The target is a peptidoglycan-binding protein from Colwelliaceae.

Target sequence: MKHSIKQIYSSLDPSLPDTARKAIARILDEEGGHVNHAADRGKETKYGISSRWYPGVDIASLTLNEAAQIYYRDYWLKNKCHTLPPEIALTLFDCAVNQGGTFARKTLQKALGVTDDGLIGMKTISAAFAAPRLILLAKYTKLRCQRYTDIASRDNTQQVFLKGWVSRALDILVECQSIALGVDDA

Starting minibinder sequence: NLEDLSYEELYKVAKERVKKYQKMLSKVDPNSGEAAALEALIDLNEFLVDVLEEKVKEEKEAQ

All structures and binding effects described here are computed predictions, not measurements.

## Mutant 1: L10V and A37T

Binder Leu10, in helix 1, rests against target Lys163, while binder Ala37, in helix 2, grazes target Leu134 and Ile135. The mutant is predicted to bind far worse than the parent sequence and has no reliable docked structure. Both new side chains are beta-branched, which may strain the helices.

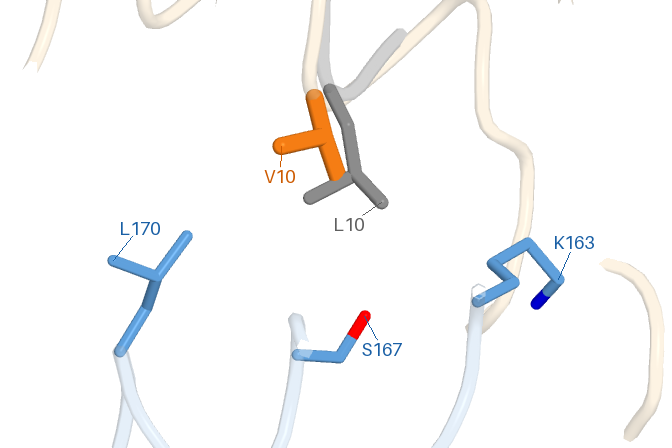
L10V overlaid on the parent pose near target Lys163, Ser167 and Leu170, with the old side chain gray, the new one orange and target residues blue. Each close-up shows one of several predicted models, with close polar atoms joined by dashes; some don't hold up in repeat predictions, and the text doesn't count them.

## Mutant 2: E3Y and L48E

Binder Glu3, in the N-terminal loop, lies near the target's similarly charged Glu30 and Asp171, and its backbone hydrogen-bonds to Asp171. Binder Leu48, in helix 2, covers target Cys145 and Leu170. Predicted affinity decreases sharply, leaving the placement uncertain. Burying a carboxylate against that nonpolar patch could outweigh any relief of repulsion at position 3.

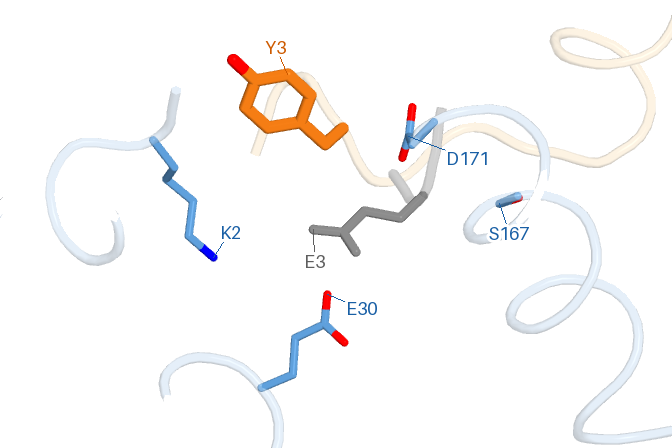
E3Y overlaid on the parent pose near target Glu30, Ser167 and Asp171.

## Mutant 3: L41F and K57R

In the binder's helix 2, Leu41 contacts target Ala138, and Lys57 has no lasting partner on the target. Predicted affinity increases, and this mutant becomes the parent sequence. Phe41 keeps Ala138 and also reaches target Leu134, Leu173 and Gln177, while Arg57 stays uninvolved. The ring probably helps by filling a largely nonpolar hollow, though it is not tested alone.

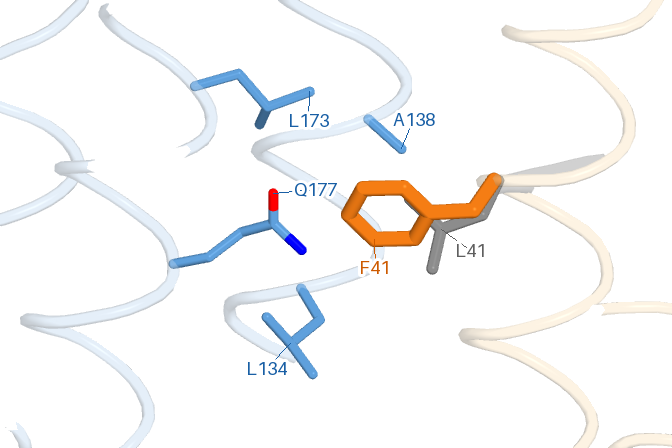
L41F beside target Leu134, Ala138, Leu173 and Gln177.

## Mutant 4: A36I and A37V

Both alanines are in the binder's helix 2: Ala36 brushes target Ile135, and Ala37 brushes Leu134 and Ile135. The calculation strongly disfavors the pair and yields no dependable complex. As with threonine at 37, branching may crowd a close approach or weaken the helix.

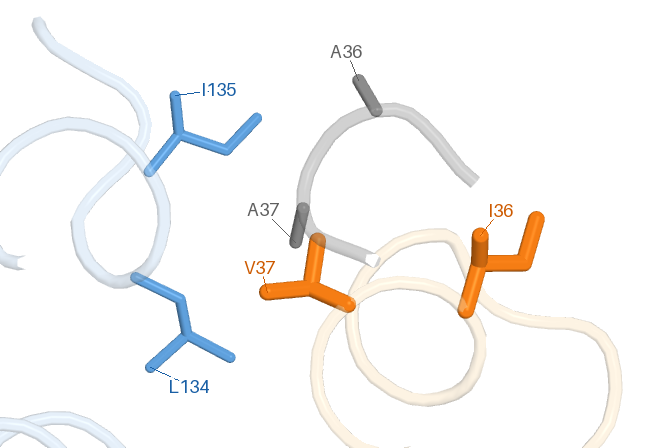
A36I and A37V beside target Leu134 and Ile135.

## Mutant 5: F41I and D43N

Binder Phe41 fills the hollow around target Ala138, and binder Asp43, also in helix 2, forms a salt bridge with target Lys142. The mutant scores far below the parent sequence, with no trustworthy binding mode. Isoleucine lacks the ring's reach and asparagine lacks the charge, so either loss could be responsible.

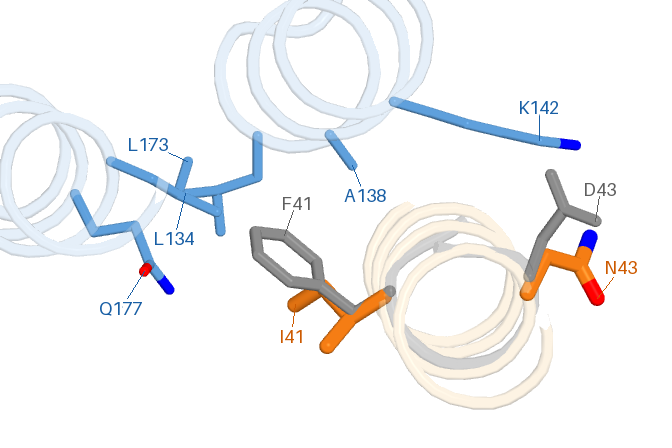
F41I and D43N overlaid on the parent pose near target Leu134, Ala138, Lys142, Leu173 and Gln177.

## Mutant 6: N1S and E3K

In the binder's loop, Asn1 only skims target Asp171. Binder Glu3 lies against target Ser167 and Arg168, close to the acidic Glu30 and Asp171. This mutant is predicted to bind better and becomes the parent sequence. Ser1 hydrogen-bonds to Asp171, and Lys3 forms a salt bridge with Glu30 while keeping Ser167 and Arg168. Farther off, binder Lys55 gains contact with target Leu162. Turning repulsion into attraction is a likely benefit, although the serine may contribute too.

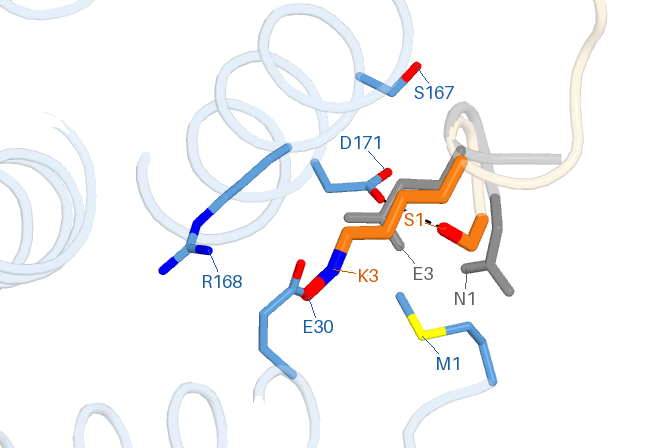
N1S and E3K beside target Glu30, Ser167, Arg168 and Asp171.

## Mutant 7: Y7V and F47R

Binder Tyr7, in helix 1, leans on target Lys163 and hydrogen-bonds to its backbone. Binder Phe47, in helix 2, spans target Lys142, Cys145 and Gln146. Predicted affinity falls steeply, and no convincing complex emerges. Valine cannot supply the side-chain hydrogen bond, and arginine may be repelled by Lys142.

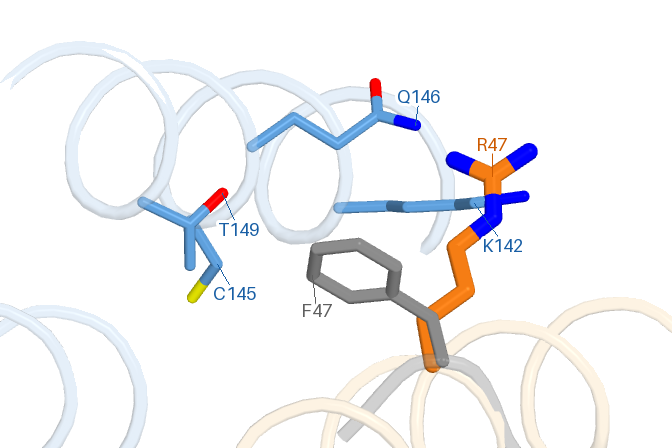
F47R overlaid on the parent pose near target Lys142, Cys145, Gln146 and Thr149.

## Mutant 8: D4G and K12E

Neither Asp4 in the binder's loop nor Lys12 in its helix 1 steadily touches the target. Predicted affinity is about unchanged, so the parent sequence stays. The new residues also make no stable contact. Binder Tyr7 gains contact with target Leu162 and a hydrogen bond to the Gln159 backbone. Meanwhile, binder Lys3 leaves target Ser167 and Arg168, and binder Leu5 loses its backbone hydrogen bond to target Lys163. These shifts may roughly cancel.

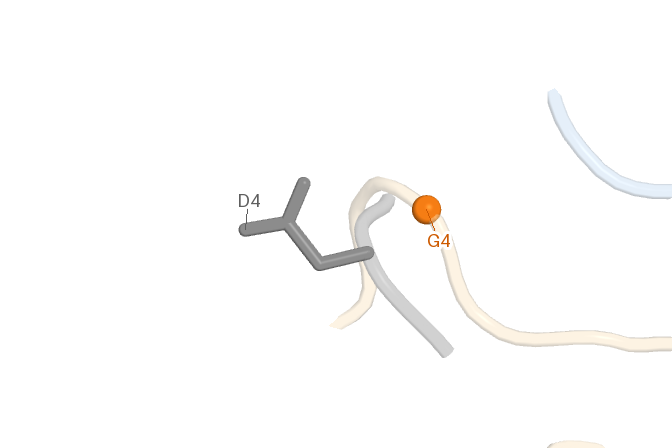
D4G, with no target residue close enough to be drawn.

## Mutant 9: S1R and L44Y

Binder Ser1 hydrogen-bonds to target Asp171, and binder Leu44, in helix 2, nestles against target Thr141 and Lys142. The pair is heavily disfavored by the calculation, and its docking is unresolved. Tyrosine may be too bulky for this central position, and arginine may not reproduce serine's short hydrogen bond.

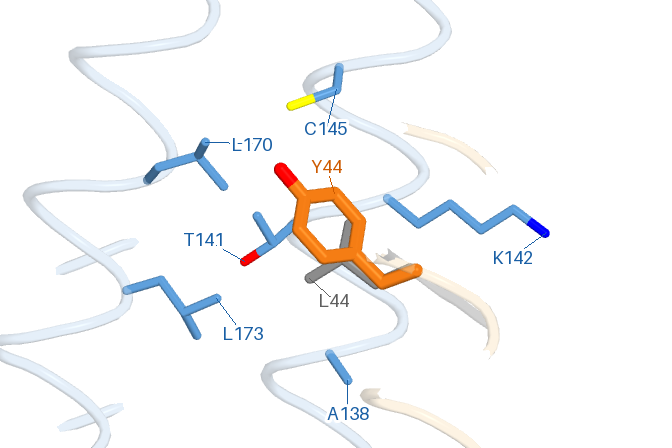
L44Y overlaid on the parent pose near target Thr141, Lys142, Cys145 and Leu170.

## Mutant 10: L5K and S6L

In the binder's loop, the Leu5 backbone hydrogen-bonds to target Lys163, which Ser6 lightly touches. The mutant is predicted to bind much worse and cannot be placed reliably. The added lysine may repel Lys163, or losing a serine suited to capping helix 1 may unsettle the loop.

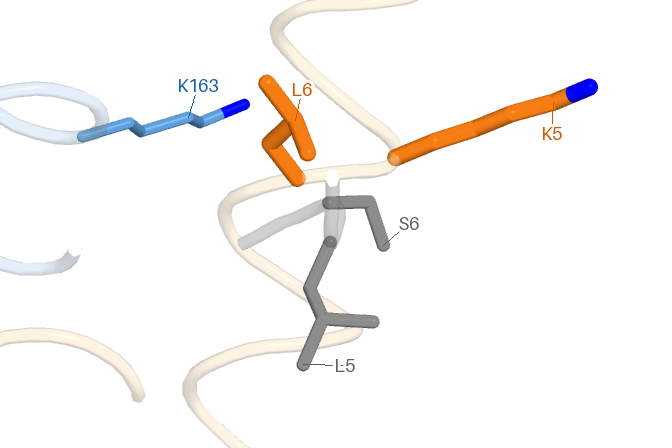
L5K and S6L beside target Lys163.

## Mutant 11: A36W and D43Y

Binder Ala36 sits at the edge of target Ile135, and binder Asp43 pairs with target Lys142. The result scores far below the parent sequence, without a credible bound arrangement. As in mutant 5, the charge needed for the salt bridge is gone, and tryptophan may also crowd position 36.

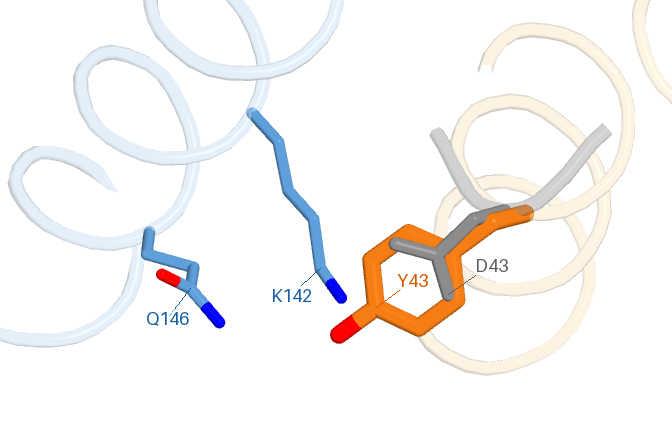
D43Y overlaid on the parent pose near target Lys142 and Gln146.

## Mutant 12: L2E and F47Y

Binder Leu2 lies across target Ser167, Leu170 and Asp171, making backbone hydrogen bonds to Ser167 and Asp171. Binder Phe47 covers target Lys142, Cys145 and Gln146. A large decrease in predicted affinity follows, with the binding mode in doubt. Glutamate likely trades nonpolar contact for repulsion from Asp171, so the effect of tyrosine's added hydroxyl remains unclear.

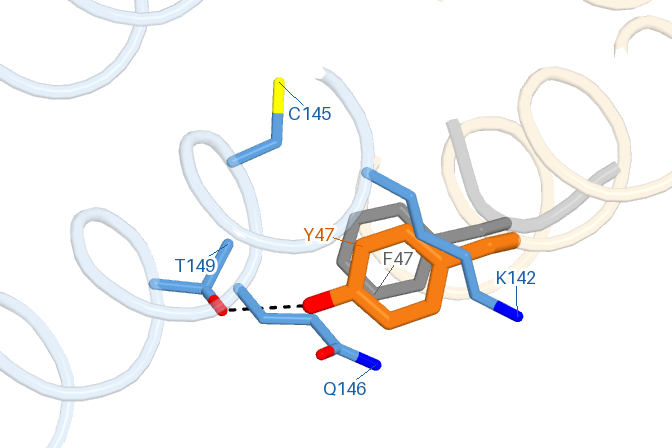
F47Y beside target Lys142, Cys145, Gln146 and Thr149.

## Mutant 13: K3E and F41I

Binder Lys3 pairs with target Glu30 and touches Ser167 and Arg168, while binder Phe41 contacts target Leu134, Ala138, Leu173 and Gln177. The calculation strongly disfavors this mutant. Glu3 keeps Ser167 but again faces the negative Glu30 and Asp171, and Ile41 only grazes Ala138, Leu173 and Gln177. Repulsion and an underfilled hollow probably both cost something.

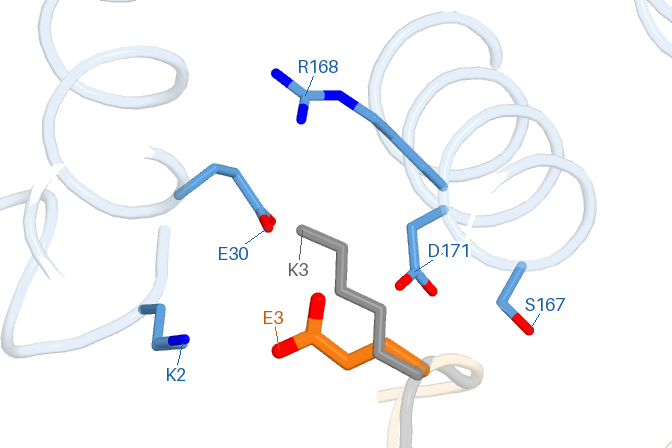
K3E beside target Glu30, Ser167, Arg168 and Asp171.

## Mutant 14: L2W and L44Q

Binder Leu2 holds the loop against target Ser167, Leu170 and Asp171, and binder Leu44 meets target Thr141 and Lys142. Predicted affinity drops greatly. The binder docks differently, with Trp2 against target Gly164, Trp165 and Arg168, and Gln44 without a stable partner. The original arrangement seems to depend on leucine's size and nonpolar character at one or both positions.

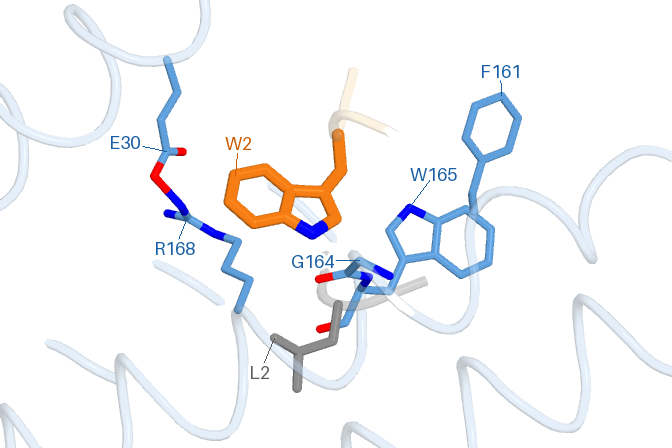
L2W, with the old binder overlaid on the new pose, near target Gly164, Trp165 and Arg168.

## Mutant 15: L5I and A40E

Binder Leu5 makes its backbone hydrogen bond to target Lys163, and binder Ala40, in helix 2, abuts target Ile135. The mutant is predicted to bind far worse. Ile5 loses that bond and merely brushes target Lys163 and Ser167. Glu40 touches target Ile135 and Lys139 without forming a salt bridge. Binder Leu10 gains target Val166, but binder Lys3 slips off target Ser167 and Arg168. Mutant 8 tolerates similar loop losses, so these alone do not explain the drop; a charge against Ile135 may add to it.

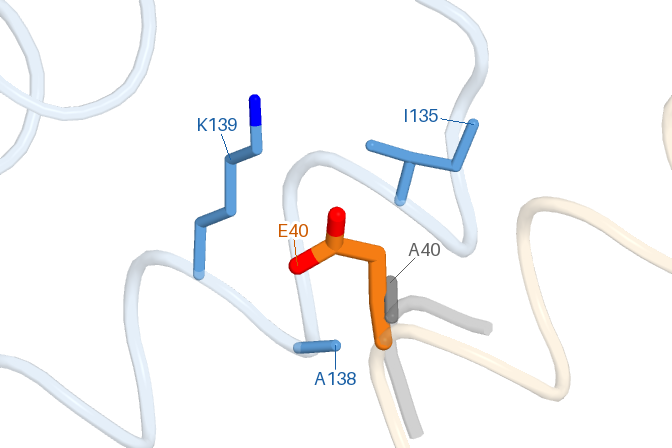
A40E beside target Ile135, Ala138 and Lys139.

## Mutant 16: F41Y and F47L

Binder Phe41 occupies the hollow around target Ala138, and binder Phe47 stretches over target Lys142, Cys145 and Gln146. This mutant scores far below the parent sequence. Tyr41 keeps target Leu134, Ala138 and Leu173 and hydrogen-bonds to Gln177 and the Leu134 backbone, whereas Leu47 retains only Gln146. Lost coverage at 47 is a plausible cause, though the new hydrogen bonds may also fail to repay burial of the hydroxyl.

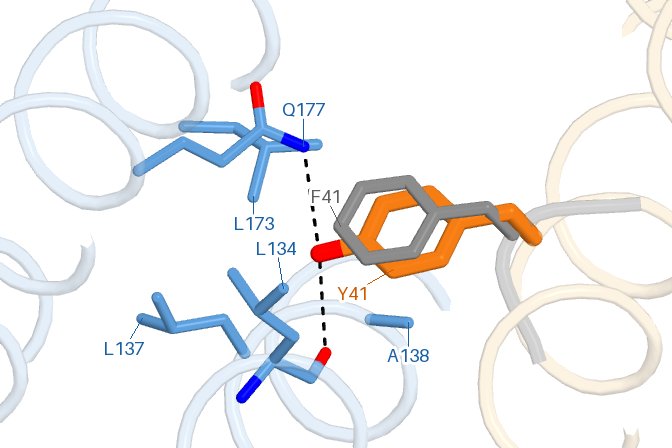
F41Y beside target Leu134, Ala138, Leu173 and Gln177.

## What the predictions favor

The best design is mutant 6, which carries N1S, E3K, L41F and K57R. It is predicted to bind far better than the starting sequence, with a confidently modelled interface.

Final sequence: SLKDLSYEELYKVAKERVKKYQKMLSKVDPNSGEAAALEAFIDLNEFLVDVLEEKVREEKEAQ

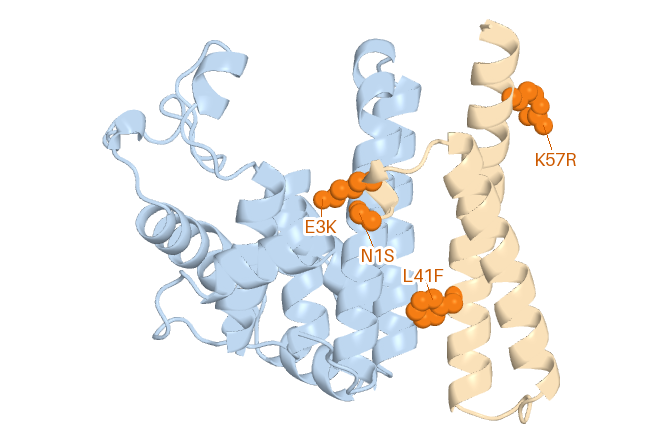
The final complex, with the target pale blue, the binder pale orange and side chains that differ from the start as orange spheres.

Mutations come in pairs throughout, so preferences at single positions are inferences. Along the binder's helix 2, the predictions favor closely fitted nonpolar side chains: Phe41 in the target's Leu134, Ala138 and Leu173 hollow, Leu44 against Thr141, Phe47 across Lys142 to Gln146, and Leu48 over Cys145 and Leu170. Small alanines suit binder positions 36, 37 and 40 near target Leu134 and Ile135, and an acid suits position 43 opposite target Lys142. Binder Val51 on target Thr149 and binder Lys55 on target Gln159 and Leu162 extend the interface but are untested.

At the binder's N-terminus, the predictions favor a small hydrogen-bond donor at 1 for target Asp171, leucine at 2 against target Leu170, and a positive charge at 3 for target Glu30. Binder Leu5, Tyr7 and Leu10 are worth keeping around target Lys163, while positions 4, 12 and 57 appear tolerant. The changes to avoid are acids near the target's Glu30 and Asp171, charges against its nonpolar patches, added bulk or branching at the binder's alanines, and smaller replacements for its interface aromatics.